Q: A phenylalanine set among prolines marks a loop on our target, a MIP18 family-like domain-containing protein from Sulfolobaceae. The binder is an antibody Fv.

The target sequence is: MGEDLDLIEALSHVIEPESGVPAVKLGLLRIERSEKLRIIYTPPSPFVPPILVIKVAMDIARRIQGAEVIVERYFLGKEINERIKRLGNNGSI

The starting Fv is: VH: EVQLVQSGAEVKKPGSSVKVSCKASGGNYEQFHASWVRQAPGQGLEWMGGINLIRGTPNYAQKFQGRVTITADESTSTAYMELSSLRSEDTAVYYCARLLVPLDNLLQLTMSWGQGTLVTVSS VL: NFMLTQPHSVSESPGKTVTISCTRSSGNIGLHFFYWYQQRPGSAPTTVIYRGDKRPSGVPDRFSGSIDSSSNSASLTISGLKTEDEADYYCQSHDYLKDELVFGGGTKLTVL

The two are predicted to dock like this:
């Protein structure tokens, strides 16, 4: 209960870079609590350039420690997800 | 290779509706967006609208809002565009254009075009 | 919304080089995907440049695309012009938040 409120508050600071609006308000983020905490980012359209998709995904990873960040339904999603895992595993930012 | 095949040419009366289909076939692909673009004789390409296949939401150019309906049937890999209240100015070639990615080359994000469907509106 | 502006027509001699410009009226052109299409008379458009500067398989390397952020414009360059290059050329980008495609007005290339 309190952890969900803290999580939602932290995610409210993740901003979609073109609009300047929180990604949660745009319906771009989904929380999954299966085996692990996963934050699912679905870019607003397939036309978003990869650098902006990476920017959002990394912002989530920085703010929500211990969560797995997954970019879904994007043509470079797998490559981006692997890049984010490498950065988190190294402990570098 | 992925091919987009559209339904055949149509002759319509003013005030009627037309529904054009666009089926994707051949090869393995992931698709993200389907758009409809028309071209009147001697004119440029005009975007009418499209459907975001990731979110399942259509979006229409303001000029066509209220007259166009765009849908997709995932089970048949077919997208549809229906234009109502036809006028002679709607005489054009109607193209479907899809954002497709071949599964054997996920970096090649490009638009594929159907062959076009001539719709003639005359009394 | 933004607009994409192209010259109405360009012409050049066989063997020469032509550049077709496409200027975006607002927003940073470098933050968006850019496409170029060739349309020969009586045919559907075909992609000659995708994602700003990439060529699909089968497109000759004399076709190239570039982005200039300082002028907020894209360019399609065709070197070694051939008579078969005579066609209409369209640039295209998109508004990814509104999920809208925007086309330029088209440029008629004449090879004299």
């Amino acid at each position: 209960m309190g952890e969900d409120l803290d999580l939602i508050e932290a995610l409210s600071h993740v901003i979609e870079p073109e609009s300047g609006v929180p990604a949660v308000k745009l319906g771009l983020l989904r929380i999954e609590r299966s085996e692990k905490l996963r934050i699912i980012y679905t870019p607003p359209s397939p036309f978003v350039p990869p650098i902006l998709v990476i920017k959002v995904a990394m912002d989530i990873a920085r703010r929500i420690q211990g969560a797995e960040v997954i970019v879904e339904r994007y043509f470079l999603g797998k490559e981006i997800n692997e890049r984010i895992k490498r950065l988190g595993n190294n402990g570098s930012i | 290779e992925v091919q987009l095949v559209q339904s055949g040419a149509e002759v319509k009366k003013p005030g009627s509706s037309v529904k054009v289909s666009c089926k994707a076939s051949g090869g393995n692909y992931e698709q993200f967006h389907a758009s409809w673009v028309r071209q009147a004789p001697g004119q440029g390409l005009e975007w009418m609208g499209g459907i975001n296949l990731i979110r399942g939401t259509p979006n229409y150019a303001q000029k066509f809002q209220g007259r166009v309906t765009i849908t997709a049937d995932e089970s048949t890999s077919t997208a549809y565009m229906e234009l109502s209240s036809l006028r002679s100015e709607d005489t054009a070639v109607y193209y479907c254009a899809r954002l497709l990615v071949p599964l054997d080359n996920l970096l090649q994000l490009t638009m594929s075009w159907g062959q076009g469907t001539l719709v003639t509106v005359s009394s | 919304n933004f607009m994409l502006t192209q010259p109405h027509s360009v012409s050049e001699s066989p063997g020469k080089t032509v550049t077709i410009s496409c200027t975006r009226s607002s927003g940073n052109i470098g933050l968006h995907f850019f496409y170029w299409y060739q349309q020969r008379p009586g045919s559907a458009p075909t992609t000659v440049i995708y994602r700003g500067d990439k060529r699909p398989s089968g497109v000759p390397d004399r076709f190239s695309g570039s982005i200039d952020s300082s002028s907020n414009s894209a360019s399609l360059t065709i070197s070694g012009l051939k008579t078969e290059d005579e066609a209409d050329y369209y640039c295209q980008s998109h508004d990814y938040l509104k999920d809208e495609l925007v086309f330029g007005g088209g440029t008629k290339l004449t090879v004299l």

How do the two meet?

A: That phenylalanine, F47, touches both antibody chains, and the site extends to the loops carrying E18 and F75. All structures here come from a model, and every effect on binding is computed from them rather than measured. H: and L: mark the heavy and light chains, numbered sequentially rather than by an antibody scheme, while target residues have no prefix. Each round is compared with the parent sequence, the best design up to that point.

Q: What does L:H32→D do in CDR-L1?

A: The variant is predicted to bind more weakly. The histidine only grazes E18 and P49, and with aspartate the complex cannot be modelled reliably. A negative charge near E18 may be repelled. The parent sequence stays.

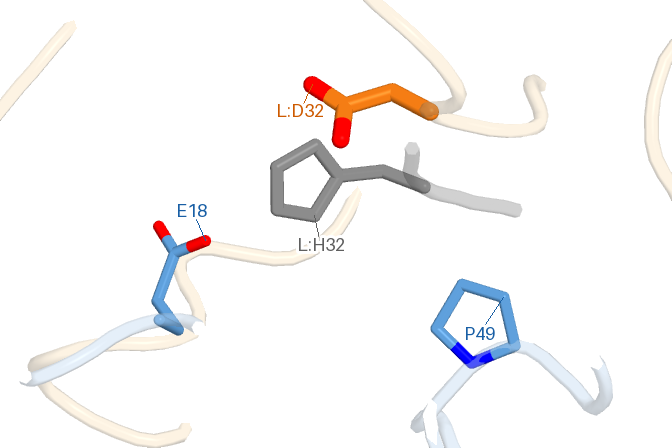
L:H32→D is overlaid on the parent pose near E18 and P49, with the old side chain gray, the new one orange and target residues blue. Each close-up shows one of several predicted models, with close polar atoms joined by dashes; the text follows the consensus of the predictions, so the two can differ.

Q: And H:H33→V, in CDR-H1?

A: That change is computed to be unfavorable and is dropped. The histidine rests against F47, whereas the valine variant has no dependable placement. A short, branched side chain plausibly fails to reach the ring.

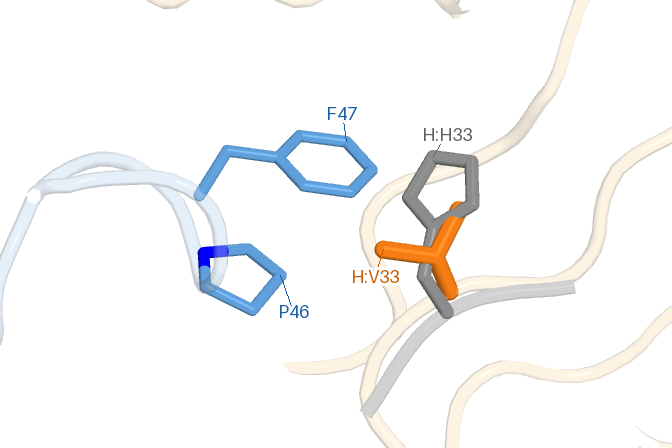
H:H33→V is shown with P46 and F47.

Q: What about the same swap in CDR-L3, L:H94→V?

A: Predicted binding is about the same. Both residues lie against F47, which suggests that this contact does not require a ring. With nothing gained, histidine stays.

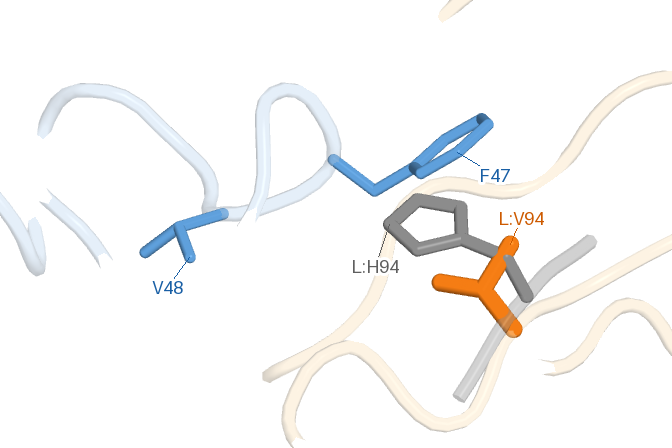
L:H94→V appears beside F47 and V48.

Q: How does H:H33→N/H:L109→W fare?

A: The pair is predicted to bind more weakly and is set aside. In the parent sequence, H:H33 meets F47 and H:L109, in CDR-H3, meets F75. The variant's binding mode is uncertain. Asparagine may cover F47 poorly, or tryptophan may crowd F75, but this round cannot separate the two.

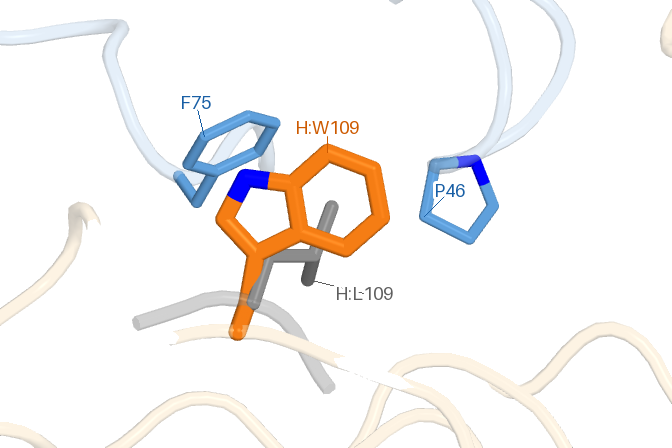
H:L109→W, one change of the pair, is shown with P46 and F75.

Q: What happens with L:F33→Y in CDR-L1?

A: It is computed to be favorable, giving a new parent sequence. Phenylalanine touches F47, P49, P50 and F75, while tyrosine keeps only the prolines, whose rings are good partners for an aromatic face. Elsewhere, L:R24 gains a salt bridge to E18 and H:L99 loses touch with P46. The hydroxyl has no evident hydrogen bond to the target, so any benefit from it may be indirect.

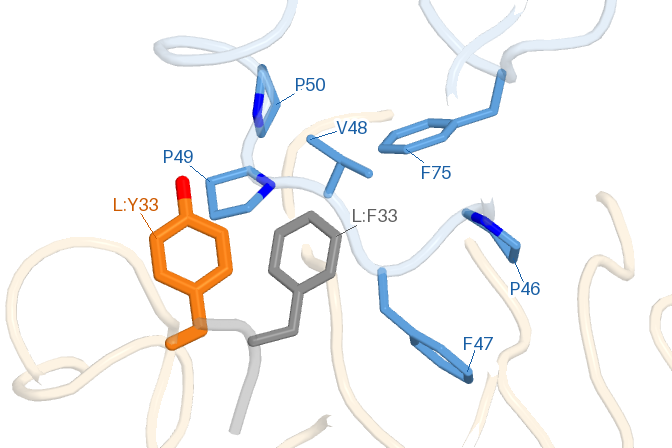
L:F33→Y is shown among P46, F47, V48, P49, P50 and F75.

Q: Does reversing a charge in CDR-L3 with L:E100→R matter?

A: The change is computed to be neutral and is not kept. Glutamate makes no lasting contact, and arginine merely brushes F47, while H:L107 picks up contact with P50. The position seems too peripheral for its charge to count.

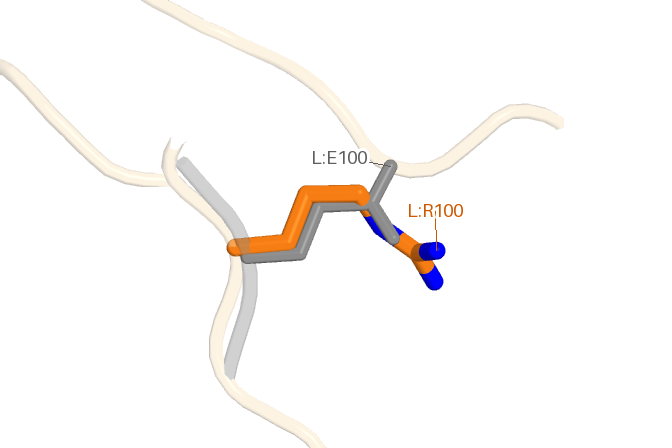
L:E100→R is shown with no target residue near enough to draw.

Q: What about L:Y33→R?

A: This variant is predicted to bind far more weakly, so tyrosine stays. Its ring lies against P49 and P50, and with arginine no convincing arrangement emerges. A flexible, charged side chain probably suits this nonpolar patch much less than either aromatic residue does.

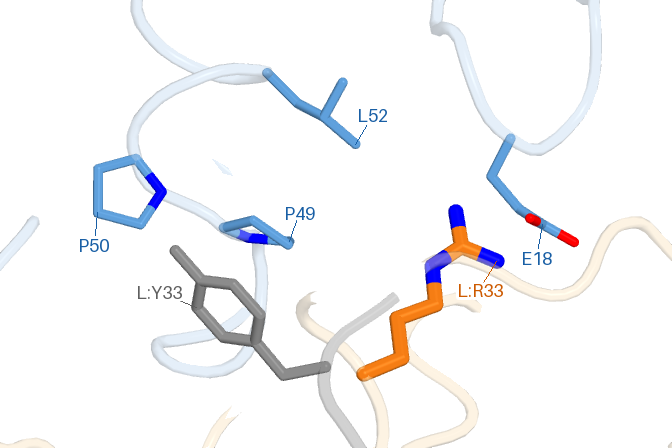
L:Y33→R is overlaid on the parent pose with E18, P49, P50 and L52.

Q: In CDR-H2, what comes of H:N52→D?

A: The Fv is predicted to bind more tightly, and the change joins the parent sequence. Asparagine and aspartate are similar in shape, and both sit against P46, so the local contacts do not explain the result. A new contact does appear farther away, between H:L106 and E79, and may contribute.

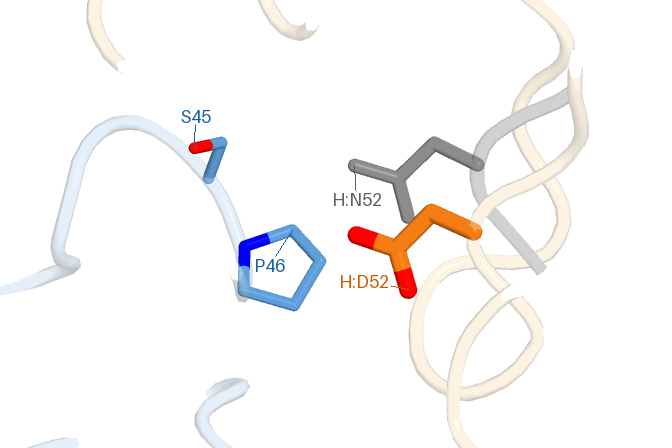
H:N52→D is shown next to S45 and P46.

Q: And H:R55→D, in the same loop?

A: That is computed to be strongly unfavorable, and arginine is retained. It hydrogen-bonds to the backbone of P43, P44 and R73, and lies along R73 despite their like charges. Aspartate might look like a better partner for R73, but the variant cannot be placed with confidence. The likely reason is that aspartate is short and cannot donate hydrogen bonds to backbone carbonyls.

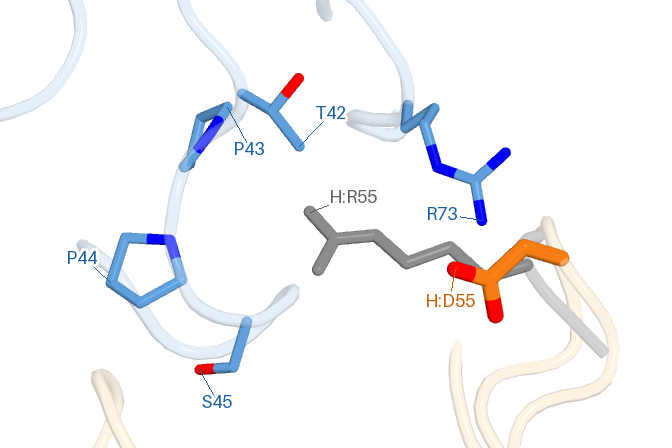
H:R55→D is overlaid on the parent pose with T42, P43, P44, S45 and R73.

Q: What does L:L31→F do in CDR-L1?

A: With phenylalanine, the Fv is predicted to bind more weakly. Leucine contacts the helical residue L52, and the larger ring touches both L52 and E18. Bringing a bulky nonpolar group against a carboxylate may cost more than the extra contact returns. Leucine stays.

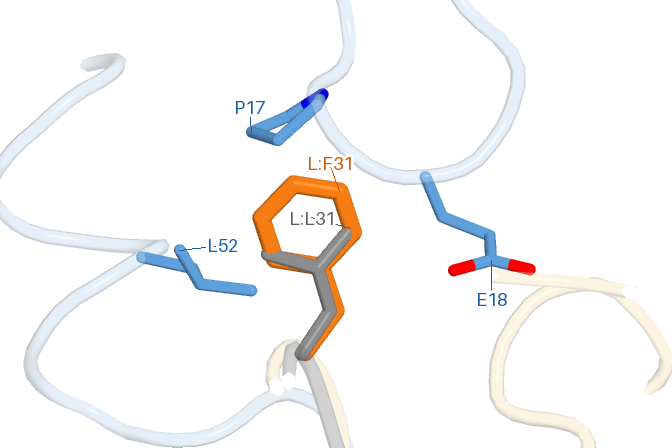
L:L31→F appears with P17, E18 and L52.

Q: How about H:E30→R/H:L107→F, in CDR-H1 and CDR-H3?

A: Together they are computed to be favorable, and both are carried forward. Where glutamate has no stable contact, H:R30 forms a salt bridge with E79 and a hydrogen bond to the backbone of F75. H:L107 touches P50, but its replacement has no regular partner. The bond from H:R55 to P44 and the bridge from L:R24 to E18 also disappear. The new charge pairing is a plausible source of the gain, though neither change is tested alone.

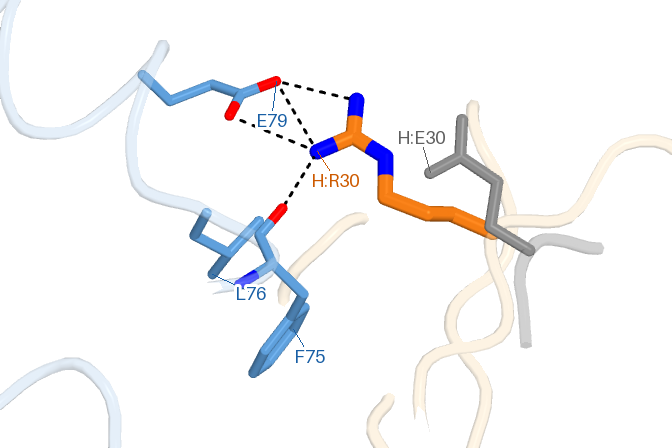
H:E30→R is shown with F75, L76 and E79.

Q: What follows from L:Y96→V/L:E100→V in CDR-L3?

A: The variant is predicted to bind much more weakly and is discarded. L:Y96 touches E16, E18, P44, F47, V48, P49 and L52, and hydrogen-bonds to E16 and the backbone of E18. Valine keeps only E18, F47, V48 and the bond from its own backbone to S45. L:L97 also loses E18, although L:R24 regains its bridge. L:V100 skims F47 just as glutamate does, so the missing tyrosine is the likelier cause, though the pair does not prove it.

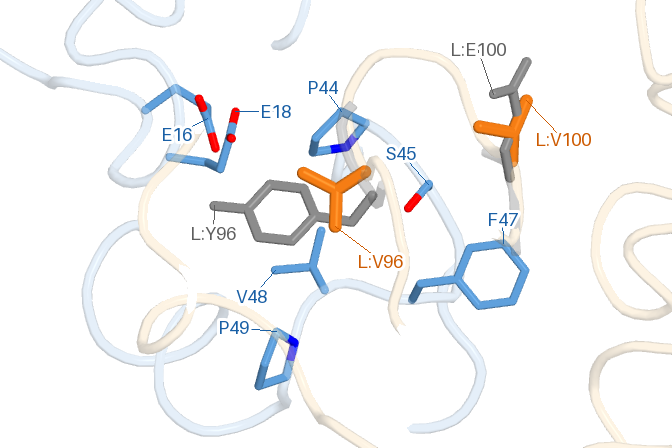
L:Y96→V/L:E100→V is shown with E16, E18, P44, S45, F47, V48 and P49.

Q: And H:F32→V/H:L99→I, in CDR-H1 and CDR-H3?

A: Predicted binding is essentially unchanged, so the parent sequence stands. Valine keeps the contact with F75 but gives up P46, and isoleucine meets F47 as leucine does. H:R30 adds contact with F75, H:I54 reaches Y74, and H:R55 recovers its bond to P44, perhaps offsetting the loss of the ring.

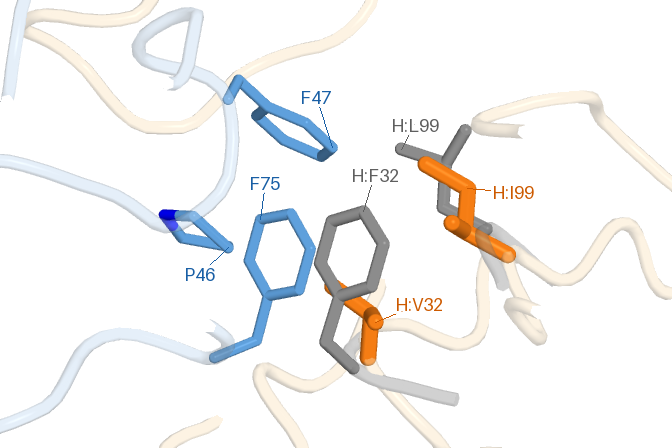
H:F32→V/H:L99→I appears beside P46, F47 and F75.

Q: What is the effect of L:G27→S in CDR-L1?

A: It is computed to make little difference and is left out. Glycine is at the fringe of E18, and serine makes no persistent contact. Nearby, L:R24 bridges to E18 and L:L31 trades E18 for P17, so this edge seems to allow several comparable arrangements.

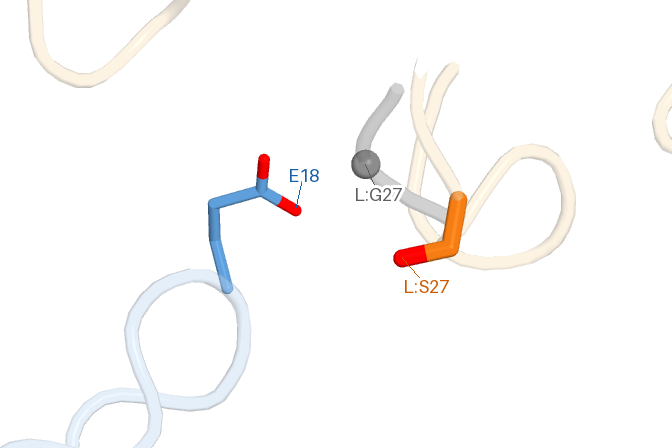
L:G27→S is shown with E18.

Q: What about L:Y96→K?

A: Lysine is computed to be highly unfavorable, and tyrosine is kept. Of all the tyrosine's partners, only E18 remains, and the hydrogen bonds are gone. The Fv shifts on the target: L:L31 leaves E18 and L52, and L:H32 loses a hydrogen bond to E18, while other residues find new contacts with F47, P49 and Y74. Even beside two glutamates, a positive charge apparently cannot replace the broad ring and hydroxyl, both of which valine also lacks.

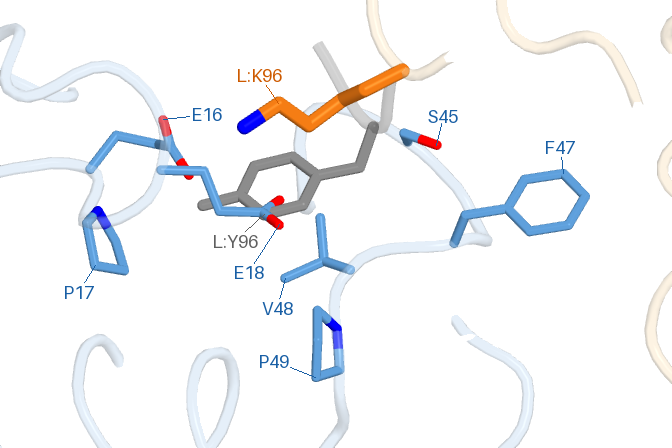
L:Y96→K is shown with E16, P17, E18, S45, F47, V48 and P49.

Q: Which design comes out best overall?

A: The one carrying H:E30→R/H:N52→D/H:L107→F/L:F33→Y, which is predicted to bind far more tightly than the start and has a confidently modelled interface.

Its sequence is: VH: EVQLVQSGAEVKKPGSSVKVSCKASGGNYRQFHASWVRQAPGQGLEWMGGIDLIRGTPNYAQKFQGRVTITADESTSTAYMELSSLRSEDTAVYYCARLLVPLDNLFQLTMSWGQGTLVTVSS VL: NFMLTQPHSVSESPGKTVTISCTRSSGNIGLHYFYWYQQRPGSAPTTVIYRGDKRPSGVPDRFSGSIDSSSNSASLTISGLKTEDEADYYCQSHDYLKDELVFGGGTKLTVL

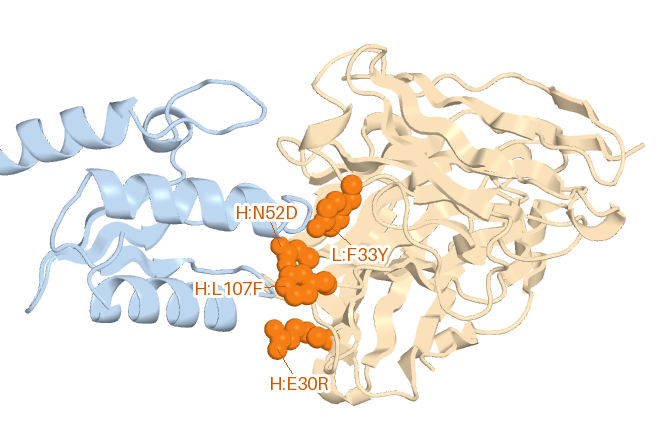
The whole final complex shows the target in pale blue, the binder in pale orange and the side chains that differ from the start as orange spheres.

Q: So what does this target want from a binder?

A: The predictions favor aromatic residues around the proline-rich loop: L:Y96 spanning from F47 to E16 and E18, L:Y33 against P49 and P50, and H:H33 against F47. Other contacts with F47 and F75 look more forgiving, since L:H94, H:F32 and H:L99 accept branched nonpolar replacements.

Among polar residues, they favor the long hydrogen-bond donor H:R55 at the backbone of P43 and R73, and aspartate over asparagine at H:D52. H:R30 beside E79 is also favored, at least in company with H:F107.

They argue against replacing either tyrosine with a positively charged residue, putting aspartate in place of L:H32 or H:R55, shrinking H:H33 or L:Y96, and enlarging L:L31 to phenylalanine. Matching a nearby target charge looks useful only where it does not sacrifice ring packing or a network of backbone hydrogen bonds.